The binder, a nanobody, covers a surface of an N-terminal domain-containing protein from Gammaproteobacteria that is made up of one face of a helix, a lysine- and glycine-rich loop and neighboring strands.

Target sequence: MCNINAVTQSVYSAKNQELLDEHKQKFALSSEQWAGFRQWVEAGRKVKKGAKGCEIFMVCEKKVENEGKQEGDEDKKRQVVKSVYVFNKDHTEALEQSSQAH

Starting nanobody: EVKLVESGGGLVQPGGSLRLSCAASGSDFSKMLIGWYRQTPGKQRDLVADIDSDGDTFYGDSVKGRFTISRDNTKNTVYLQMNSLKPEDTAVYYCYGYDRHGIAYWGQGTQVTVSS

The two are predicted to dock like this:
């Protein structure tokens, strides 16, 4: 089964697929749709209080602030591996519109 | 169990400033990602900003350059400094986050009103 980001529709890496599948089994989750907390809010959903996210790893580009010329820190401009949490759709609920929405 | 409590909302004139606070209790704050989203009157909610445990920040396009998110681990608090406020910034601002175990939390919201 292929887990995807529910907002971007991107397919997660093979390593992350293993992490997500293990998490689904551990918590008896069935959806293949995942997103960060931020992304779920954009999609009109809220992660349930107390839900446990799955830690996955992403390659991120780090900007070198004012140190772009320092050779001793050659990894300051490189891609870094950063962990993030994503939450299964089964652990979300629809956000309700306020009755006094402005 | 972690609780997120927002404060600092209120009424401000266009061009003014406010600082929101989100205080976290009951967890290792230094390992949390904490941020804000907002429910804009008559519109869909949008992302404002967040800051992760490494200090990396994210800003929504509509607030970039005007808002600054920061954290103070000695006070277990994340701050959102909101400058150059516009009527379009009027919303209920909700703190959200997750702890080092990936457990999700959110606050009750604080109203920010920008009106001339």
């Amino acid at each position: 089964m292929c887990n995807i980001n529910a907002v971007t529709q991107s397919v997660y890496s093979a390593k992350n697929q293993e992490l997500l599948d293990e998490h689904k089994q551990k918590f008896a989750l069935s959806s293949e749709q995942w997103a960060g907390f931020r992304q779920w809010v954009e999609a009109g959903r809220k992660v349930k209080k107390g839900a446990k996210g799955c830690e996955i790893f992403m390659v991120c580009e780090k900007k070198v602030e004012n140190e772009g010329k320092q050779e001793g820190d050659e990894d300051k401009k490189r891609q870094v591996v950063k962990s993030v949490y994503v939450f299964n759709k089964d652990h979300t609920e629809a956000l309700e519109q306020s009755s006094q929405a402005h | 169990e972690v609780k997120l409590v927002e404060s600092g909302g209120g009424l401000v004139q266009p061009g003014g400033s406010l600082r929101l606070s989100c205080a976290a209790s009951g967890s290792d704050f230094s390992k949390m990602l904490i941020g804000w989203y907002r429910q804009t009157p008559g519109k869909q909610r949008d992302l404002v900003a967040d800051i992760d445990s490494d200090g990396d920040t994210f800003y929504g396009d509509s607030v970039k350059g005007r808002f600054t998110i920061s954290r103070d681990n000695t006070k277990n608090t994340v701050y959102l400094q909101m400058n150059s406020l516009k009527p379009e910034d009027t919303a209920v601002y909700y703190c959200y986050g997750y702890d080092r175990h990936g457990i999700a939390y959110w606050g009750q919201g604080t109203q920010v009103t920008v009106s001339s």

Numbering is sequential along each chain, not by an antibody scheme. All structures are predicted, and every effect comes from comparing computed interfaces, not from measurement. Each variant is judged against the parent sequence, the best design so far, and mutations are always in the binder.

## Gly102 and Tyr105

In CDR3, Gly102 goes to Ile and Tyr105 to Trp. The glycine hydrogen-bonds backbone to backbone with target Gly53, while the tyrosine only grazes target Phe37. The pair is predicted to diminish binding sharply. The model cannot place this variant reliably, but a branched side chain may not fit where the backbones meet.

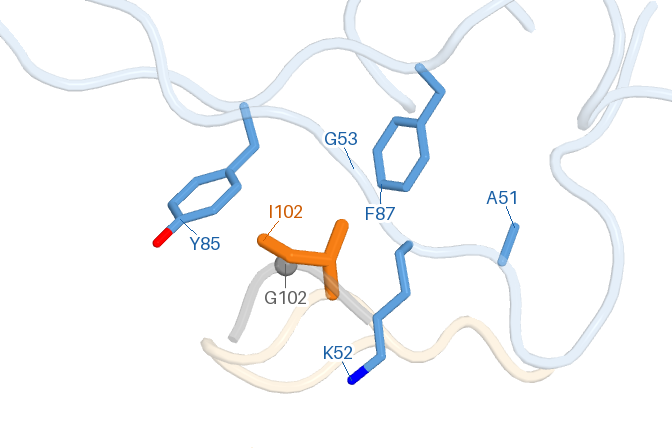
Gly102 to Ile near target Lys52, Gly53 and Tyr85, with the old residue gray, the new one orange and the target blue. In every panel, a dashed line is a polar contact in that particular model; the discussion ignores those that don't recur across predictions.

## Asp52 and Arg100

Asp52 to Asn alters CDR2's salt bridge partner for target Lys82, and Arg100 to Met changes a CDR3 residue with a backbone hydrogen bond to target Tyr85. This variant is inferior by the score. Its placement is uncertain, and either lost charge could be responsible.

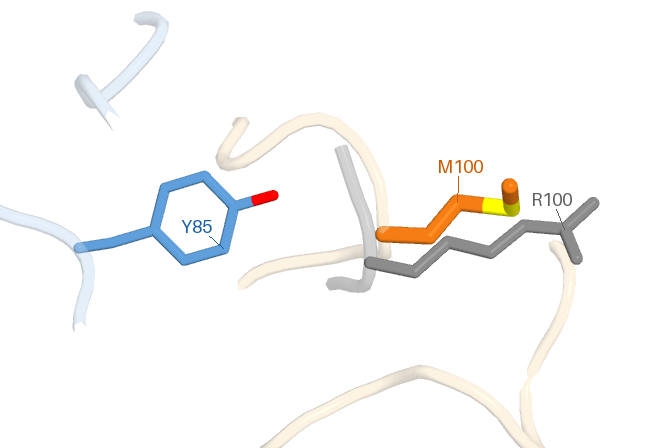
Arg100 to Met beside target Tyr85.

## Tyr98 and Gly102

Tyr98, a CDR3 residue lying against target Tyr85 and Phe87, becomes Ser, and Gly102, opposite target Gly53, becomes Leu. The result is computed to be highly unfavorable. No dependable arrangement emerges; lost aromatic packing and crowding at the backbone are both plausible causes.

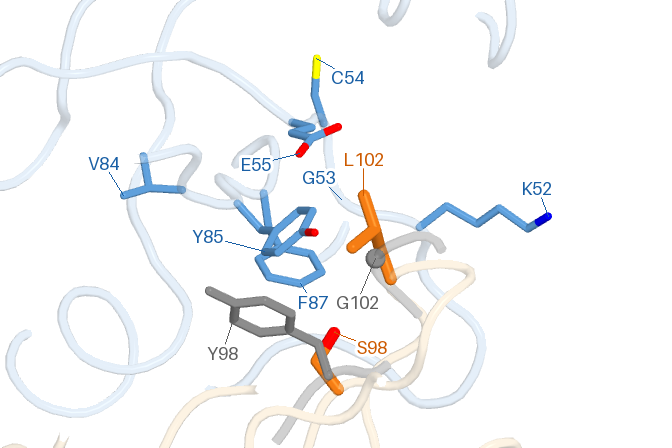
Tyr98 to Ser and Gly102 to Leu near target Gly53, Tyr85 and Phe87.

## Tyr98 and Ile103

Tyr98 to Phe takes the hydroxyl off the ring facing target Tyr85 and Phe87. Ile103 to Asn puts an amide where the binder rests on target Gly50 and Lys52. Together they are predicted to destabilize the complex severely. The contacts are unresolved, though a polar group may sit poorly along the lysine's hydrocarbon stem.

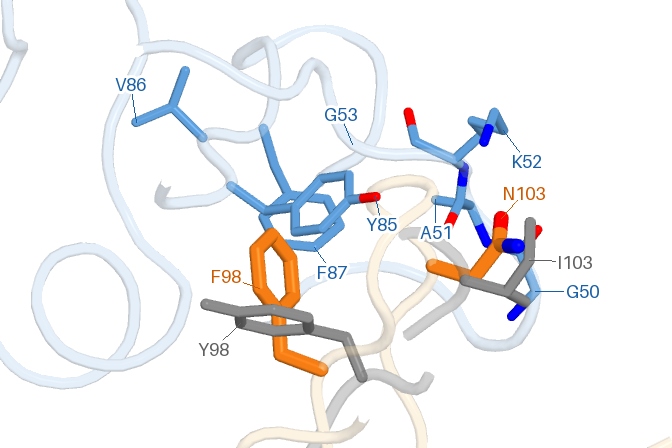
Tyr98 to Phe and Ile103 to Asn, overlaid on the parent's pose near target Gly50, Lys52 and Tyr85.

## Asp50 and Tyr96

Asp50 of CDR2, salt-bridged to target Arg38, changes to Tyr, and Tyr96 of CDR3, against target Phe37, changes to Val. The variant is far inferior by the score. It has no trustworthy binding mode, perhaps because it gives up both a charge pair and an aromatic contact on the helix.

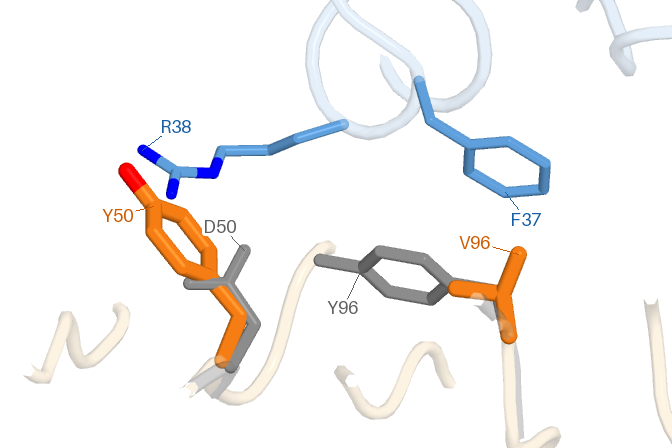
Asp50 to Tyr and Tyr96 to Val, overlaid on the parent's pose beside target Phe37 and Arg38.

## Phe58 and Tyr105

Phe58 to Leu changes a CDR2 side chain leaning on target Arg38, and Tyr105 to Phe trims one that brushes target Phe37. Predicted binding is essentially unchanged, and neither mutation is kept. Leu58 still meets Arg38, suggesting that a ring is dispensable there, while Phe105 makes no consistent contact.

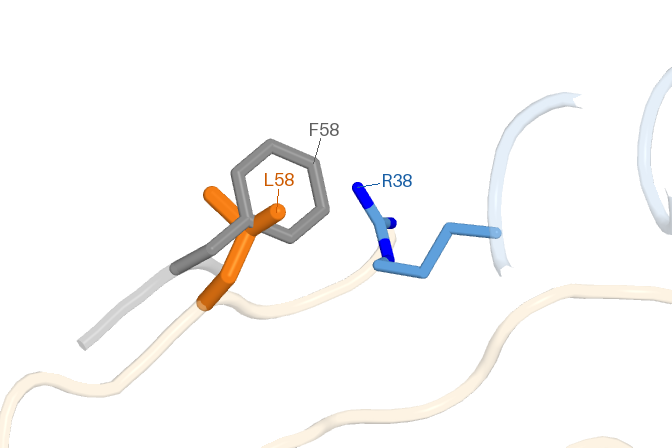
Phe58 to Leu beside target Arg38.

## Asp56 and Ala104

Asp56 of CDR2, salt-bridged to target Lys82, becomes Glu. Ala104 of CDR3 becomes Phe; the alanine touches target Phe37 and Val47 and shares backbone hydrogen bonds with target Gly50 and Ala51. The pair is predicted to boost binding greatly, and both mutations enter the parent sequence.

Phe104 keeps alanine's contacts and also reaches target Phe87, while the binder's framework Leu47 trades target Glu42 for Phe37. Glu56 has no stable partner in this model. The ring probably fills a hydrophobic hollow that a methyl group leaves partly empty, although this variant cannot separate the two mutations.

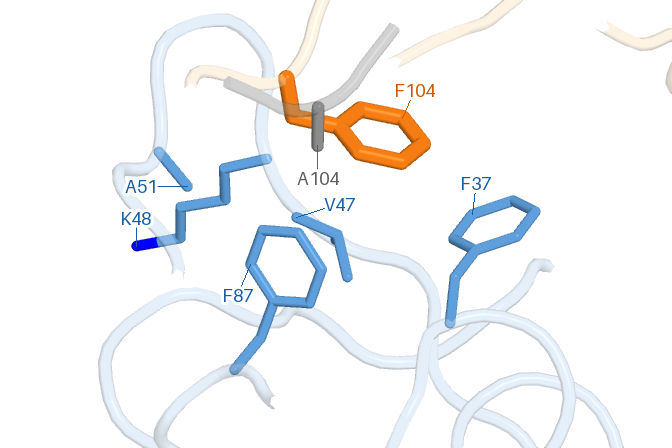
Ala104 to Phe among target Phe37, Val47 and Phe87.

## Tyr98 and Gly102 revisited

Tyr98, against target Tyr85 and Phe87, goes to Phe. Gly102, whose backbone now bonds to target Tyr85 as well as Gly53, goes to Arg. The combination is computed to be strongly unfavorable. The model finds no convincing fit, and arginine may be too bulky here or repelled by the lysine-rich surface.

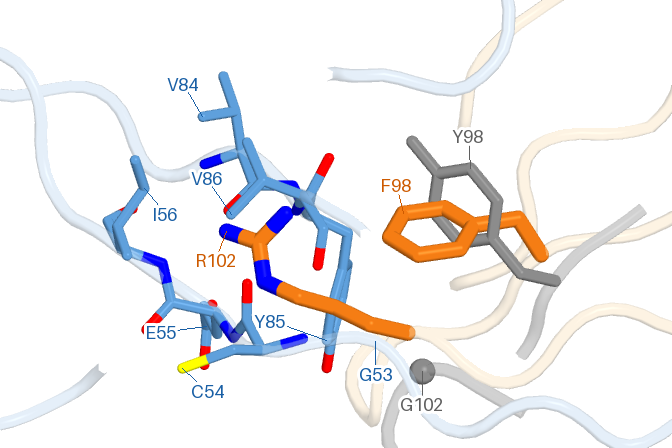
Gly102 to Arg and Tyr98 to Phe, overlaid on the parent's pose near target Gly53, Glu55 and Tyr85.

## Phe58 and Phe104

Phe58, on target Arg38, and Phe104, among target Phe37, Val47 and Phe87, each become Leu. This is predicted to destabilize the complex greatly. The new contacts cannot be read, but Leu58 is tolerated in the earlier variant, so suspicion falls on Leu104, whose branched shape may suit the hollow poorly.

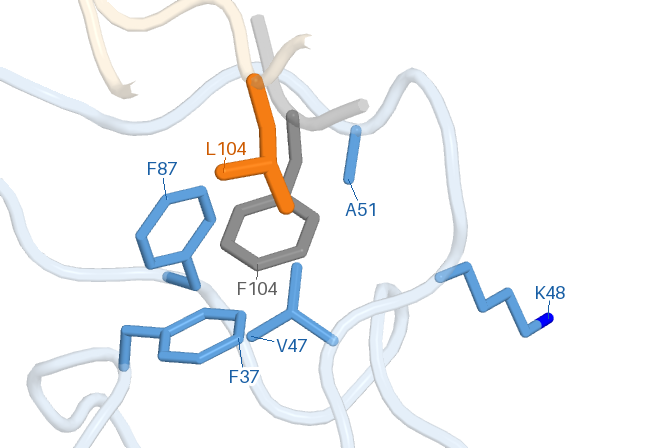
Phe104 to Leu near target Phe37, Val47 and Phe87.

## Tyr96 and Tyr98

Tyr96 to Phe changes the ring on target Phe37, and Tyr98 to Glu replaces the one on target Tyr85 and Phe87. By the score, the variant is much inferior. Its orientation is unresolved, but a carboxylate against aromatic rings would probably be costly to desolvate.

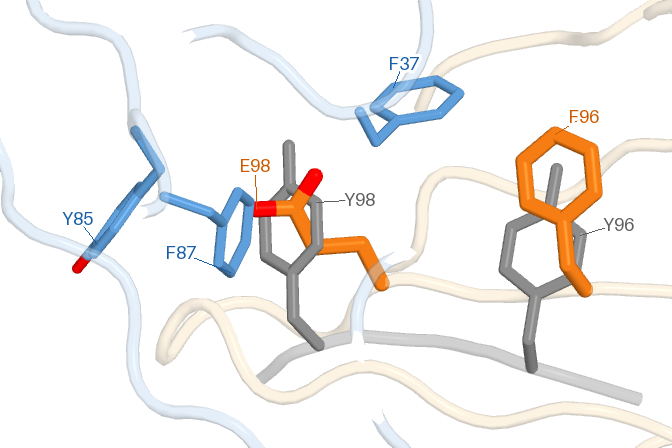
Tyr96 to Phe and Tyr98 to Glu near target Phe37, Tyr85 and Phe87.

## Asp50 and Phe58

Asp50 to Glu lengthens the salt bridge partner of target Arg38, and Phe58 to Tyr adds a hydroxyl to the ring beside that arginine. Predicted binding is heavily diminished. With no reliable structure the cause is unclear, though such mild changes hint at tight geometry around Arg38.

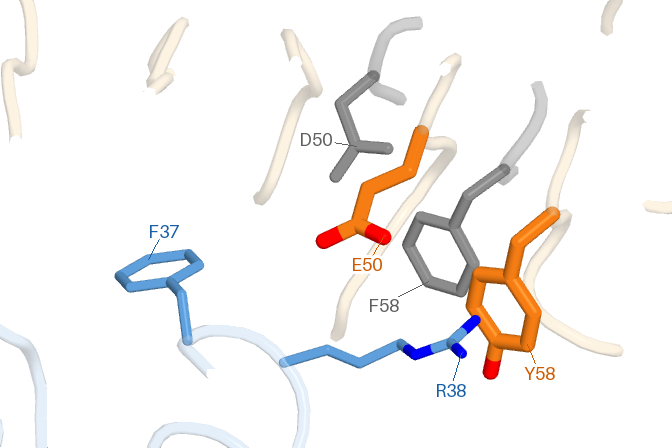
Asp50 to Glu and Phe58 to Tyr near target Phe37 and Arg38.

## Phe58 and Ile103

Phe58, against target Arg38, becomes Trp, and Ile103, against target Gly50 and Lys52, becomes Val. The changes are computed to be very unfavorable. Both new residues keep their partners, and the binder's framework Trp106 loses contact with target Phe37. That may signal a shifted fit, but hardly explains so large a drop.

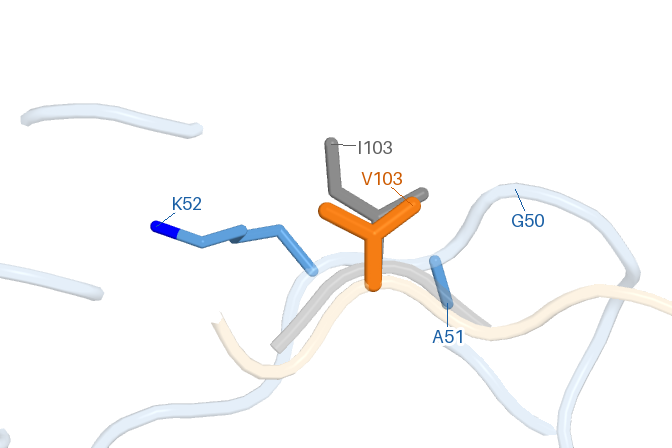
Ile103 to Val beside target Gly50, Ala51 and Lys52.

## Tyr98 and Phe104

Tyr98 to Gly removes the side chain covering target Tyr85 and Phe87, while Phe104 to Trp enlarges the one among target Phe37, Val47 and Phe87. A large destabilization of the complex is predicted. The binder's position is uncertain; glycine may leave a gap, and the indole may overfill the hollow.

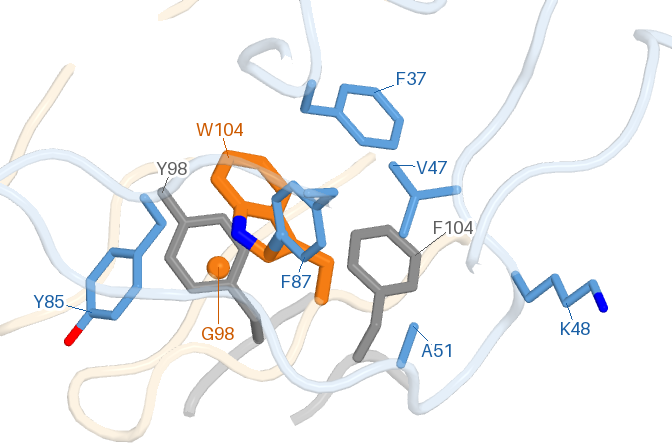
Tyr98 to Gly and Phe104 to Trp near target Phe37, Val47, Tyr85 and Phe87.

## Asp50 and Phe58 revisited

Asp50 and Phe58, the charged and nonpolar partners of target Arg38, both go to Tyr. The variant is far inferior by the score. It yields no credible arrangement, but tyrosine cannot form the salt bridge, and the paired rings may crowd the arginine.

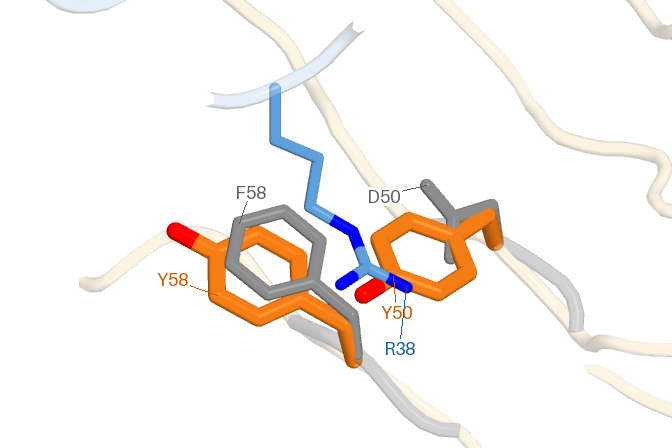
Asp50 to Tyr and Phe58 to Tyr, overlaid on the parent's pose at target Arg38.

## Phe58 and Phe104 revisited

Phe58, beside target Arg38, becomes Asp, and Phe104, in the hollow lined by target Phe37, Val47 and Phe87, becomes Asn. This is predicted to diminish binding greatly. No placement is secure, and any attraction between Asp58 and Arg38 presumably cannot repay the lost hydrophobic packing.

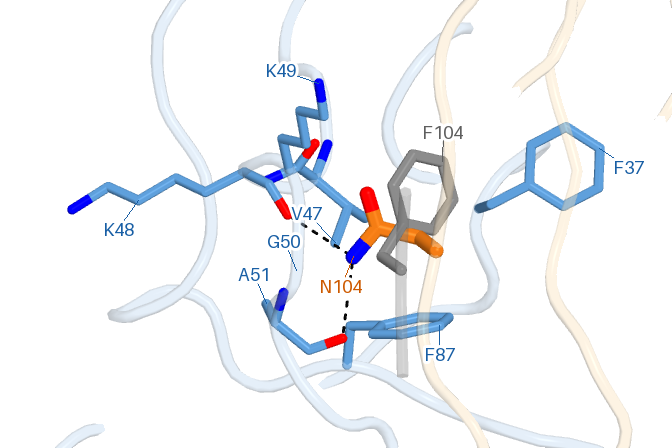
Phe104 to Asn near target Phe37, Val47 and Phe87.

## Tyr96 and Tyr98 revisited

Tyr96, on target Phe37, changes to Leu, and Tyr98, on target Tyr85 and Phe87, changes to Phe. The pair is computed to be severely unfavorable, and its contacts remain undefined. Every variant with Phe98 so far fares badly, so the hydroxyl may matter, but each carries another mutation.

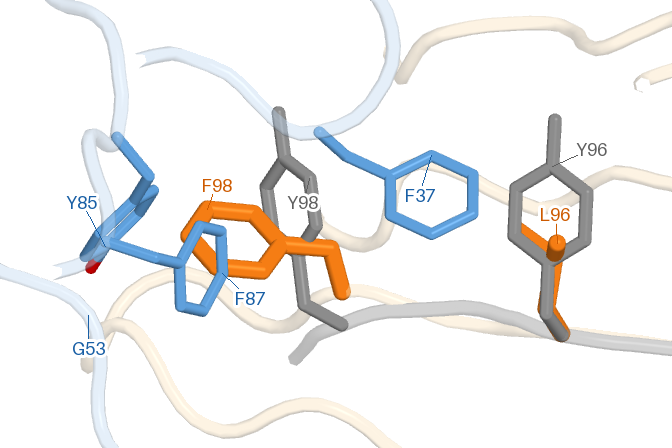
Tyr96 to Leu and Tyr98 to Phe, overlaid on the parent's pose near target Phe37, Tyr85 and Phe87.

## Leu33 and His101

Leu33 of CDR1, which has no regular target contact, becomes Tyr. So does His101 of CDR3, which makes a backbone hydrogen bond to target Lys52. The pair is predicted to stabilize the complex, and both join the parent sequence. Tyr33 just reaches target Arg38, and Tyr101 keeps the hydrogen bond. The larger rings may cover more surface, but the contacts change too little to assign credit.

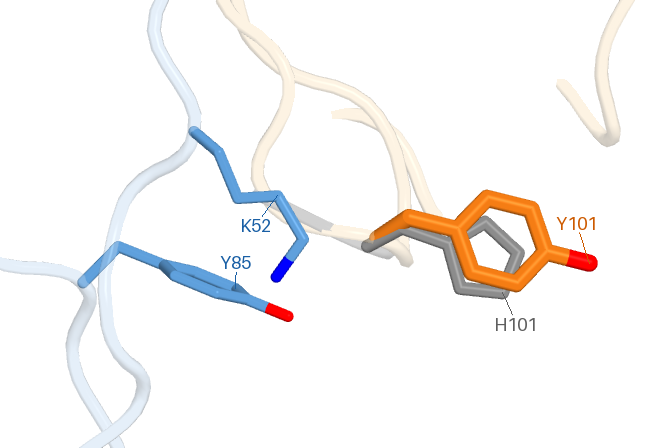
His101 to Tyr near target Lys52 and Tyr85.

## Asp52 and Phe104

Asp52, by now without a lasting target contact, goes to Asn, and Phe104, among target Phe37, Val47 and Phe87, returns to Ala. The variant is inferior by the score.

Asn52 also finds no partner. Ala104 keeps the backbone bonds and still touches Phe37 and Val47, but no longer Phe87. The binder's Leu47 and Trp106 lose target Phe37 and Lys49, respectively, while its Tyr37 and Tyr98 gain target Val41 and Phe37. This supports a role for the Phe104 ring, though Asn52 appears in an earlier inferior variant too.

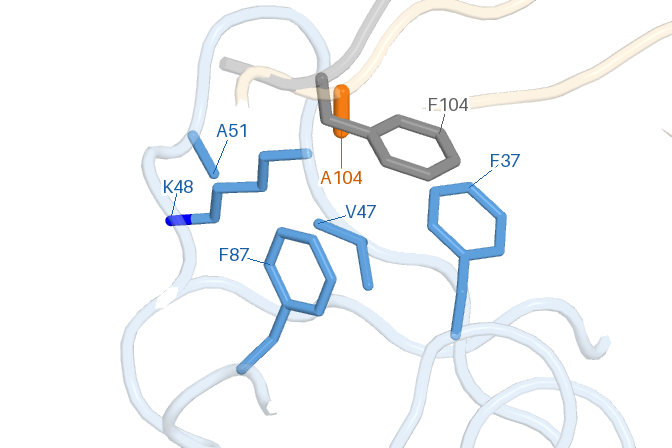
Phe104 to Ala near target Phe37, Val47 and Phe87.

## What the target wants

The best design carries Leu33 to Tyr, Asp56 to Glu, His101 to Tyr and Ala104 to Phe. It is far superior to the start by the score, with a moderately confident predicted interface.

Final nanobody: EVKLVESGGGLVQPGGSLRLSCAASGSDFSKMYIGWYRQTPGKQRDLVADIDSDGETFYGDSVKGRFTISRDNTKNTVYLQMNSLKPEDTAVYYCYGYDRYGIFYWGQGTQVTVSS

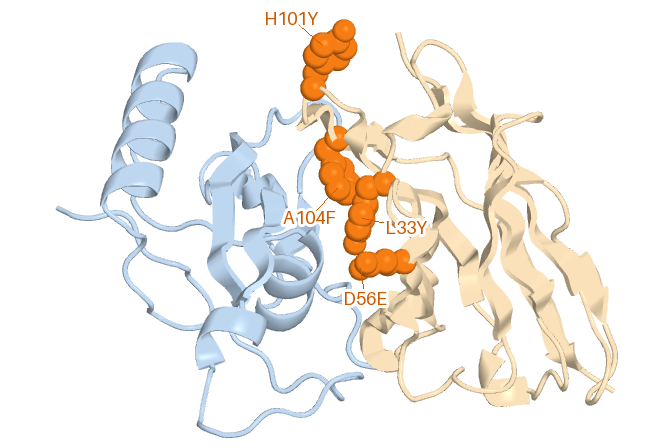
The final complex, with the target pale blue, the binder pale orange and the mutated side chains as orange spheres.

The predictions favor an aromatic core: binder Phe104 among target Phe37, Val47 and Phe87, flanked by Tyr96 on Phe37 and Tyr98 on Tyr85 and Phe87, with framework Leu47 and Trp106 also meeting Phe37. At position 104, designs with alanine are weaker by prediction, and those with Leu, Trp or Asn much weaker.

The binder's CDR3 backbone should follow the target loop from Gly50 to Gly53, with glycine at 102 and isoleucine at 103. Acidic side chains suit the target's basic ones: Asp50 pairs with Arg38, and Glu56 reaches Lys82 in the final model. Beside Arg38, position 58 accepts Phe or apparently Leu, and tyrosines at 33 and 101 are favored as a pair.

The predictions argue against adding bulk at 102, replacing Tyr96, Tyr98 or Asp50, and putting larger or polar residues at 58. Because the mutations come in pairs, each of these preferences remains an inference.